The target is a putative zinc ribbon domain-containing protein from bacteria.

Target sequence: MDTKICQSCAMPMEDVSLMGTNLDGSKNEDYCTYCFQKGEFTSEVTMEEMIEICVPHMVQGGMEESEARKYISNILPTLKAWKDK

Starting minibinder: NIRIIIEIIKRKLRINARGIVRRTLNRIMRRRRRRRRRTRRTREEEEEEEERLFEMEMRIYLAWMDFFLEMLMNKNEEFFEKLIKKILKKLKKQ

Predicted complex (target, then binder):
């Protein structure tokens, strides 16, 4: 099946347990549980800050830092949390 | 013995996690302080936000590590290929 990715941090949400929650407690398919709980974002971060958050775990996964930064910088602007901003 | 190798990898990743997350957090907070020179926030408010951000970043980092380990275990080849194409570009070091 199609894998959804968090529209804020780009985390793959293959398991429903990774999905965030709406105000009424139902699962939110757009954002992961670490970014979005009870209908609101858990922290106020800018897109630039989210890029900084995402680069280290891509590097730890094997990507070279400058390439990880370029990749994340290209991906985040296309996500719901960041596009049209 | 693949489980032993995975456990060694987990241990190494967890040892590094707090340091990596702390360095990233410190960089973010330094940039925020420069941007907020004209905004008056209490030290307590800033410390609370820093704690929330640290927790969020730690949770995201550890979840990504679990995800990478699951992919190493080759539980879902189709998912792994789709993910690599979506998130990670081809430029990989050996």
């Amino acid at each position: 099946m199609d894998t959804k990715i968090c529209q804020s941090c780009a985390m793959p949400m293959e398991d429903v347990s990774l999905m965030g929650t709406n105000l009424d407690g139902s699962k939110n398919e757009d954002y992961c549980t670490y970014c979005f709980q009870k209908g609101e974002f858990t922290s106020e971060v800018t897109m630039e800050e989210m890029i900084e958050i995402c680069v280290p775990h891509m590097v730890q996964g094997g990507m070279e830092e400058s390439e990880a930064r370029k990749y994340i910088s290209n991906i985040l602007p296309t996500l719901k949390a960041w596009k049209d901003k | 013995n693949i489980r032993i190798i995975i456990e060694i990898i987990k241990r190494k990743l967890r040892i590094n996690a707090r340091g990596i997350v702390r360095r990233t957090l410190n960089r973010i907070m330094r940039r925020r302080r420069r941007r907020r020179r004209r905004t008056r926030r209490t030290r307590e408010e800033e410390e609370e936000e820093e704690e929330r951000l640290f927790e969020m970043e730690m949770r995201i980092y550890l979840a990504w590590m679990d995800f990478f380990l699951e992919m190493l275990m080759n539980k879902n080849e189709e998912f792994f290929e789709k993910l690599i194409k979506k998130i990670l570009k081809k430029l990989k070091k050996q």

All structures and outcomes here come from computational prediction, not from an assay.

## Trial 1

What does L53A+F68L+N76S+L88I do to the starting design, our first baseline? It ranks far worse and is dropped. The binder's F68 lay against target G61, N76 hydrogen-bonded to target E14, L53 only grazed the target, and L88 had no consistent contact. The variant cannot be placed reliably, so the responsible substitution is unknown.

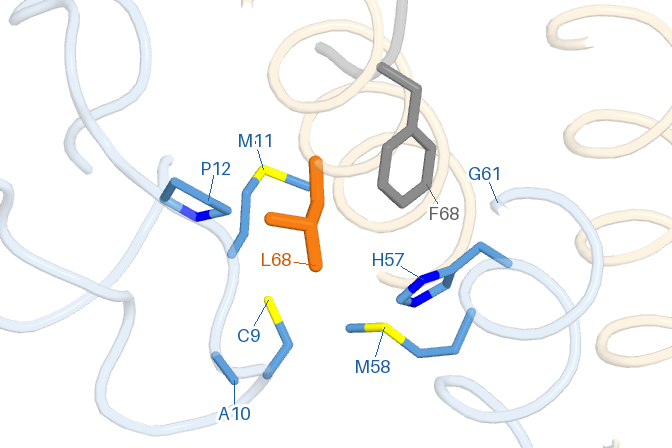
F68L near target P12, H57, M58 and G61, overlaid on the earlier pose, with the old side chain gray, the new one orange and target residues blue. In every panel, a dashed line is a polar contact in that particular model; the description keeps to bonds found in a majority of the models.

## Trial 2

How does L13V+E57Q fare? The predicted effect is positive, making this the baseline. Shortening binder residue 13 gives up its contact with target Q60, while Q57 rests on target I53 as the glutamate did. A neutral amide may suit that hydrophobic neighbor better than a charge, though neither substitution is tested alone. The binder's W64 and F68 also gain contacts with target A10 and M58, respectively.

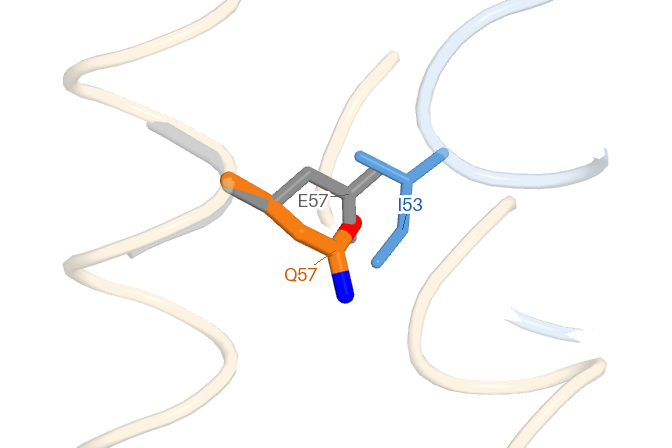
E57Q beside target I53.

## Trial 3

What follows from E49P+L91A? A large predicted loss, and the baseline stands. In the binder's second helix, E49 hydrogen-bonded to target S43 and the backbone of E44, whereas L91 made no lasting contact. No dependable pose emerges. Proline cannot make those bonds and tends to disrupt helices, so it is the likelier cause.

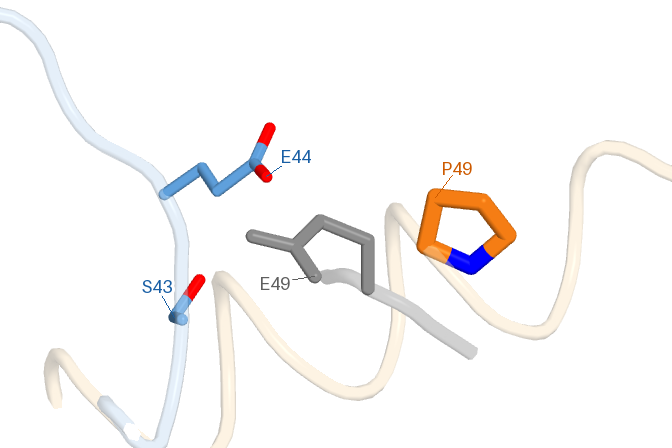
E49P with target S43 and E44.

## Trial 4

What about M56F+F67Y, both in the second helix? This is a better predicted binder and becomes the baseline. The binder's M56 only skimmed the target, but F56 settles against target C35, S43, M50 and I53, suggesting that a broad, rigid ring fills this partly hydrophobic patch better. Y67 keeps the contact with target P12. The pair comes out ahead even though binder E49 loses its bond to target S43 and I60 leaves target C9 and M11.

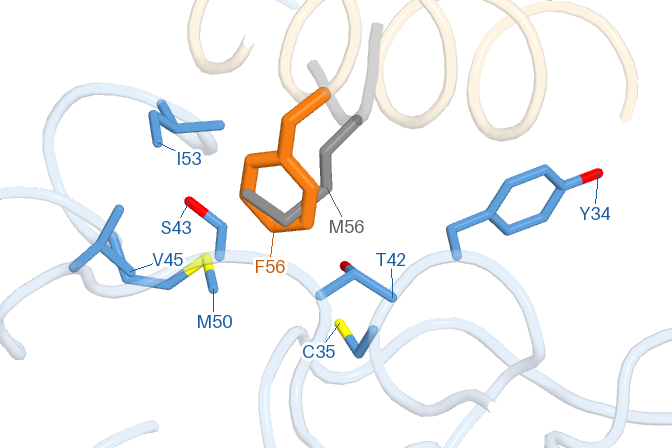
M56F among target Y34, C35, S43, M50 and I53.

## Trial 5

Where does R27Y+Y61L lead? It ranks much worse and is discarded. Binder R27 formed a salt bridge with target E52, and Y61 lay across target P56, H57 and Q60. The new placement is uncertain, and losing either the charge or the flat ring could be responsible.

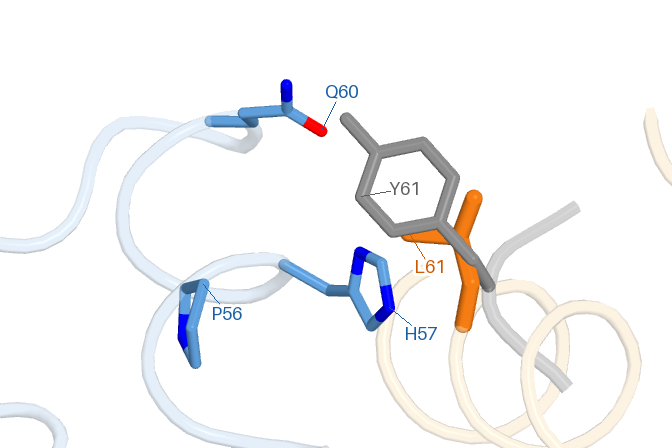
Y61L with target P56, H57 and Q60.

## Trial 6

How does R27K+Y61N+Y67K+I87S compare? The predicted effect is strongly negative, so the baseline is unchanged. The pose shifts: binder K27 still pairs with target E52 but sits near the like charge of target R69, and N61 retains only target H57. Binder W64 loses that histidine, and F68 loses target G61.

There are new contacts, with binder K67 reaching target M11 and L18, and S87 bonding to the backbone of target G61 and G62. They apparently cannot make up for the weakened aromatic packing.

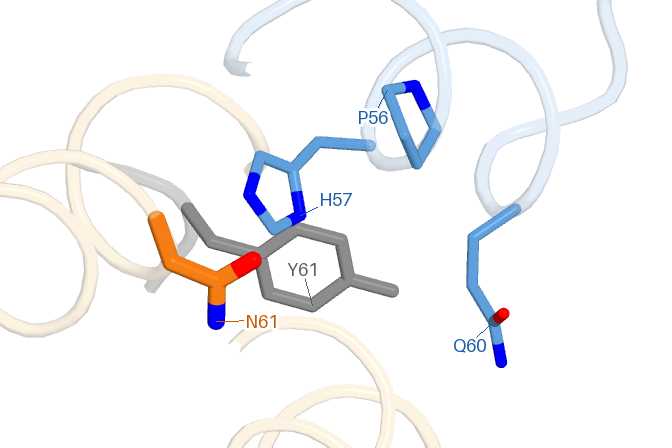
Y61N with target P56, H57 and Q60.

## Trial 7

What happens with A63G+F68E? The result is a much poorer predicted binder, with no trustworthy pose, and is set aside. Binder A63 nestled against target M11 and Y34, and F68 covered target G61. Glycine removes the methyl group and may loosen the helix, while glutamate puts a charge where a nonpolar ring sat.

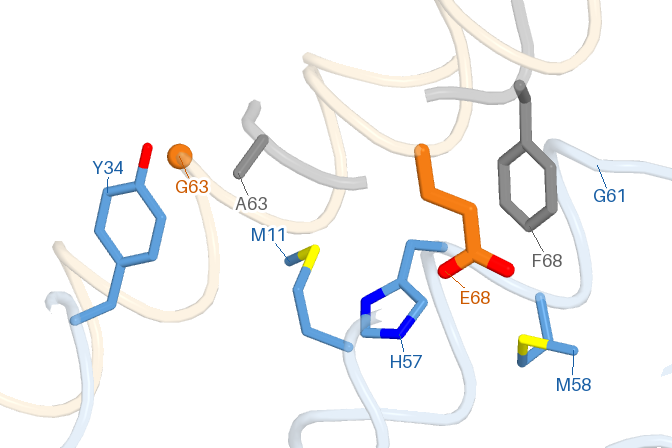
F68E and A63G, overlaid on the earlier pose, near target M11, Y34 and G61.

## Trial 8

What is the effect of W64M+L72V+F79E+I87M? A predicted gain, and all four enter the baseline. Binder M64 keeps target M11, P12 and H57 but gives up the tryptophan's hydrogen bond to H57 and its contacts with A10 and M58. M87 adds a backbone hydrogen bond with target Q60, while binder positions 72 and 79 have no regular contact before or after.

Binder F56 now reaches target Y34, and I60 regains target C9 and M11. A slimmer, flexible residue at 64 may let the helix seat better, though its share of the gain is unknown.

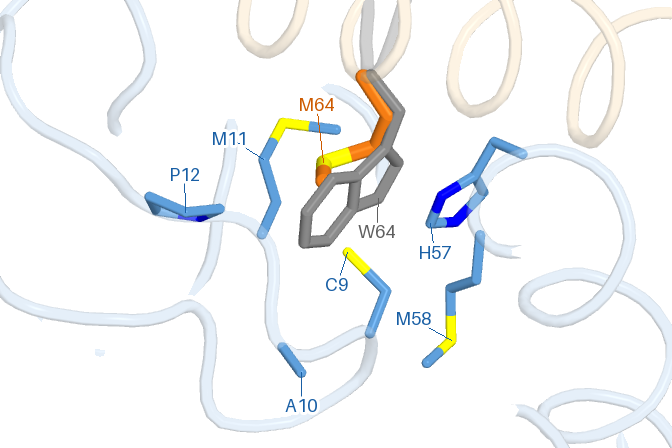
W64M among target A10, M11, P12, H57 and M58.

## Trial 9

How does I20L+F56N+M64H+Y67I turn out? It ranks far below the baseline and is not kept. Binder I20 touched target P56, F56 filled the patch around target M50 and I53, and M64 and Y67 flanked target P12. The complex is no longer predicted with confidence, plausibly because the more polar asparagine and histidine replace hydrophobic packing.

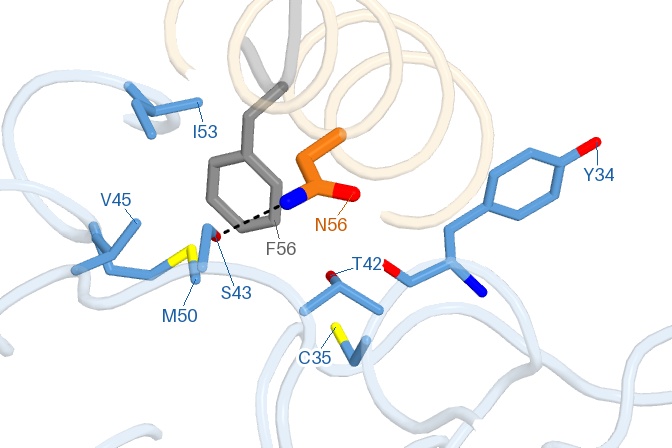
F56N among target Y34, C35, M50 and I53.

## Trial 10

What comes of R35N+R59I? The predicted loss is large, and both arginines stay. Binder R35 had a salt bridge to target E48, while N35 finds no stable partner. R59 lay along target Y34, but I59 meets target H57 and M58 in a different pose. One or both arginines may help fix the binder's orientation.

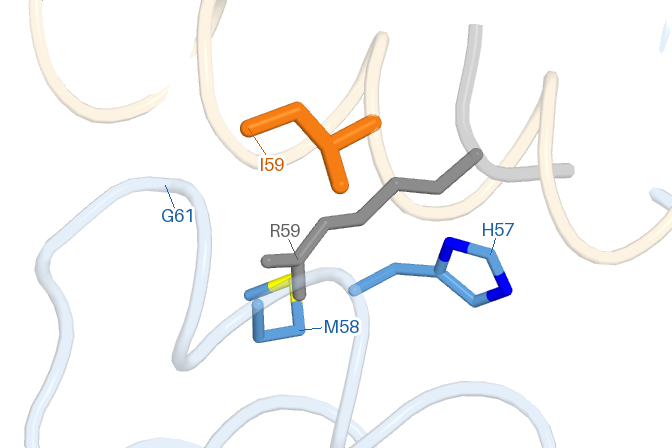
R59I near target H57, M58 and G61, with the old binder overlaid on the new pose.

## Trial 11

What does Y67N+F68N do? It makes a far poorer predicted binder and is rejected. Binder Y67 rested on target P12 and E14, and F68 on target G61. With no reliable pose to inspect, a reasonable inference is that small amides cannot replace the rings' broad surface.

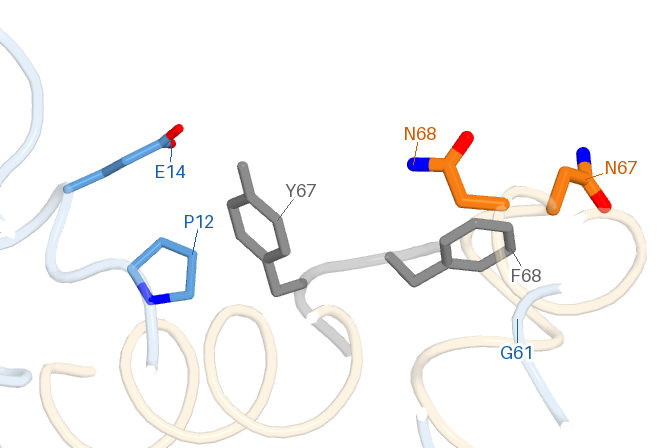
Y67N and F68N, overlaid on the earlier pose, with target P12, E14 and G61.

## Trial 12

How does R59N+A63L perform? It ranks worse, so the baseline holds. Binder N59 still touches target Y34, as does L63, which trades target M11 for L18. Binder I60 also loses M11, R31 loses its salt bridge to target E52, and M87 its bond with target Q60. The bulkier leucine may nudge the helix away, though the shorter residue at 59 could contribute.

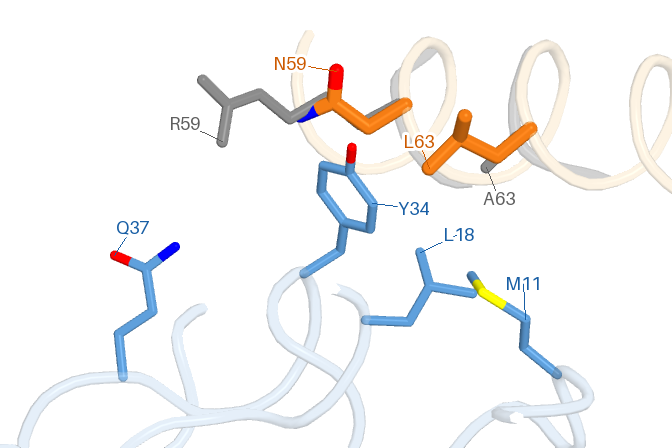
A63L and R59N with target M11, L18 and Y34.

## Trial 13

What about Q57Y+L91D? The predicted effect is sharply negative, and neither is retained. Binder Y57 stays on target I53 and adds a hydrogen bond to its backbone, but D91 abandons the contact leucine had by now made with target Q60. The links from binder M87 to target Q60, and from I28 and R31 to target E52, also disappear. The new bond seems too little to offset these losses.

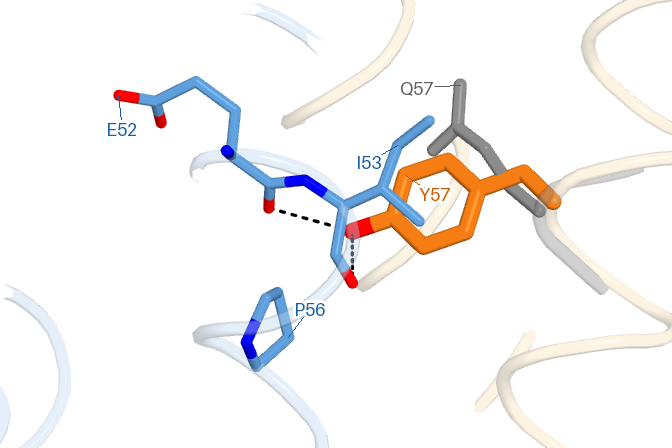
Q57Y with target E52, I53 and P56.

## Trial 14

Where does F56K+I60M leave the design? Far down the ranking, so the baseline continues. Binder F56 occupied the patch around target M50 and I53, with I60 against target C9, M11 and I53. The variant's pose is unresolved. Burying a lysine here is probably costly, although the methionine's role cannot be separated.

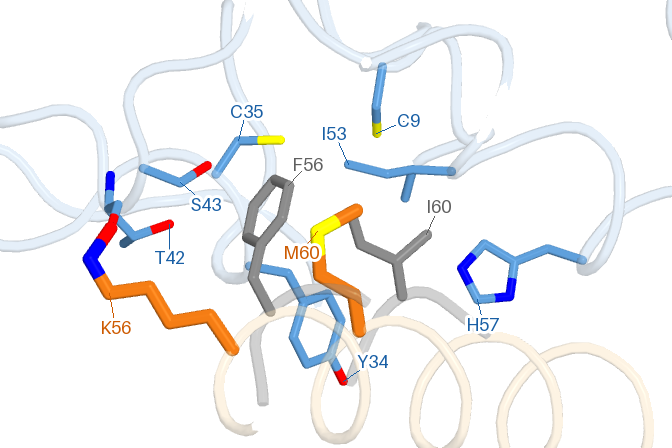
F56K and I60M near target C9, Y34, C35 and I53.

## Trial 15

What results from E46W+Y61F+N76P+K90V? A better predicted binder, which becomes the baseline. Binder F61 keeps target P56 and H57 and picks up Q60, suggesting that the ring matters more than the hydroxyl. V90 stays on target V59 and Q60, giving up the lysine's contact with target G62 and salt bridge to target E64.

Binder positions 46 and 76 have no persistent contact either way, and R31 switches from target E52 to E48. These contacts do not clearly explain the gain.

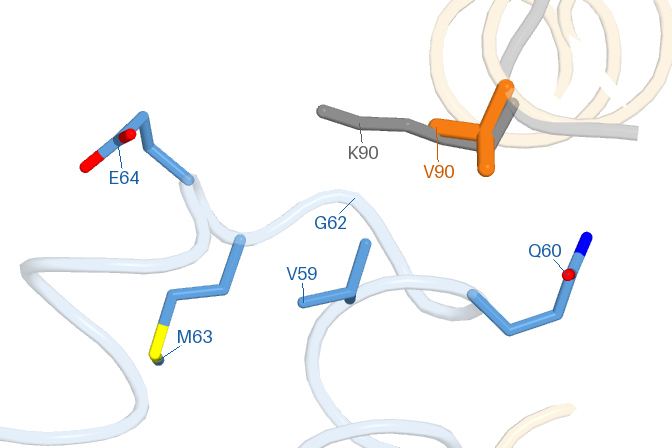
K90V with target V59, Q60, G62 and E64.

## Trial 16

How does I20N+T24R+A63M+V90S fare? It brings a steep predicted loss and is dropped. Binder I20 only brushed the target, T24 sat against target E52, A63 against target M11 and Y34, and V90 against target V59 and Q60. No convincing pose is found. Crowding at 24 or 63 is possible, as is lost packing at 90.

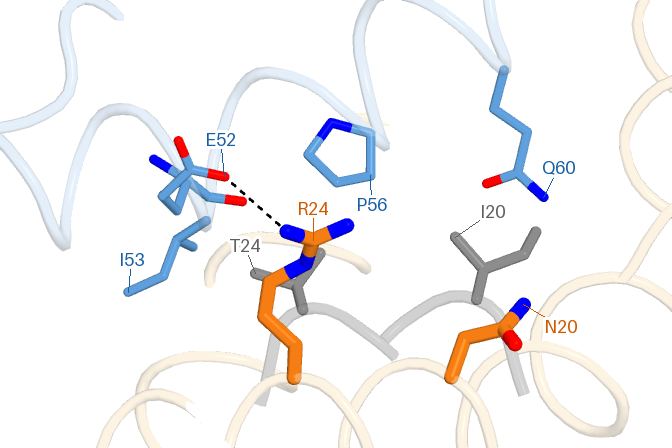
T24R and I20N near target E52, I53, P56 and Q60.

## What this target favors

The best design comes from trial 15, carries the substitutions of trials 2, 4 and 8 as well, and ranks far better than the start, with a confidently predicted interface.

Final sequence: NIRIIIEIIKRKVRINARGIVRRTLNRIMRRRRRRRRRTRRTREEWEEEEERLFEFQMRIFLAMMDYFLEMVMNKPEEEFEKLIKKMLKVLKKQ

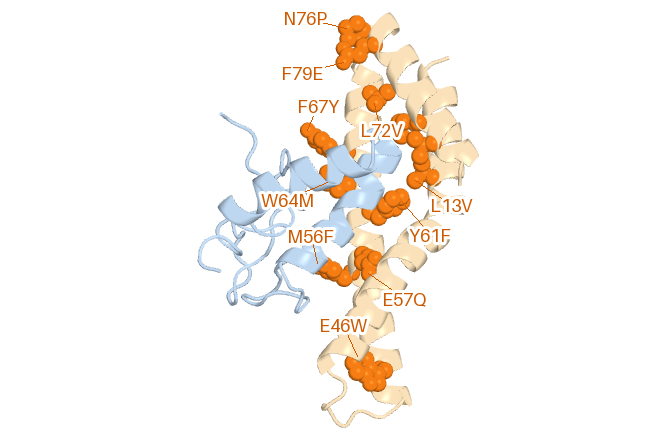
The final complex, with the target pale blue, the binder pale orange and side chains that differ from the start as orange spheres.

The predictions favor a largely hydrophobic second helix: phenylalanine at binder position 56 against target M50 and I53, isoleucine at 60 and neutral glutamine at 57 beside I53, and an aromatic ring at 61 across target P56, H57 and Q60. Further along, they favor small alanine at 63 against target M11 and Y34, arginine at 59 along Y34, and methionine at 64 and tyrosine at 67 around target P12. Every variant replacing binder F68 ranks far worse, although it is not among the final design's main contacts.

On the first helix, binder arginines 27, 31, 32 and 35 complement the target's acidic E48, E49 and E52. On the third, nonpolar M87, V90 and L91 cover the target from V59 to G61.

The predictions argue against small polar or charged replacements for the aromatic residues, glycine or bulk at 63, proline within the second helix, and removing the interface arginines. Because substitutions always came in groups, each preference is an inference about a position rather than an isolated effect.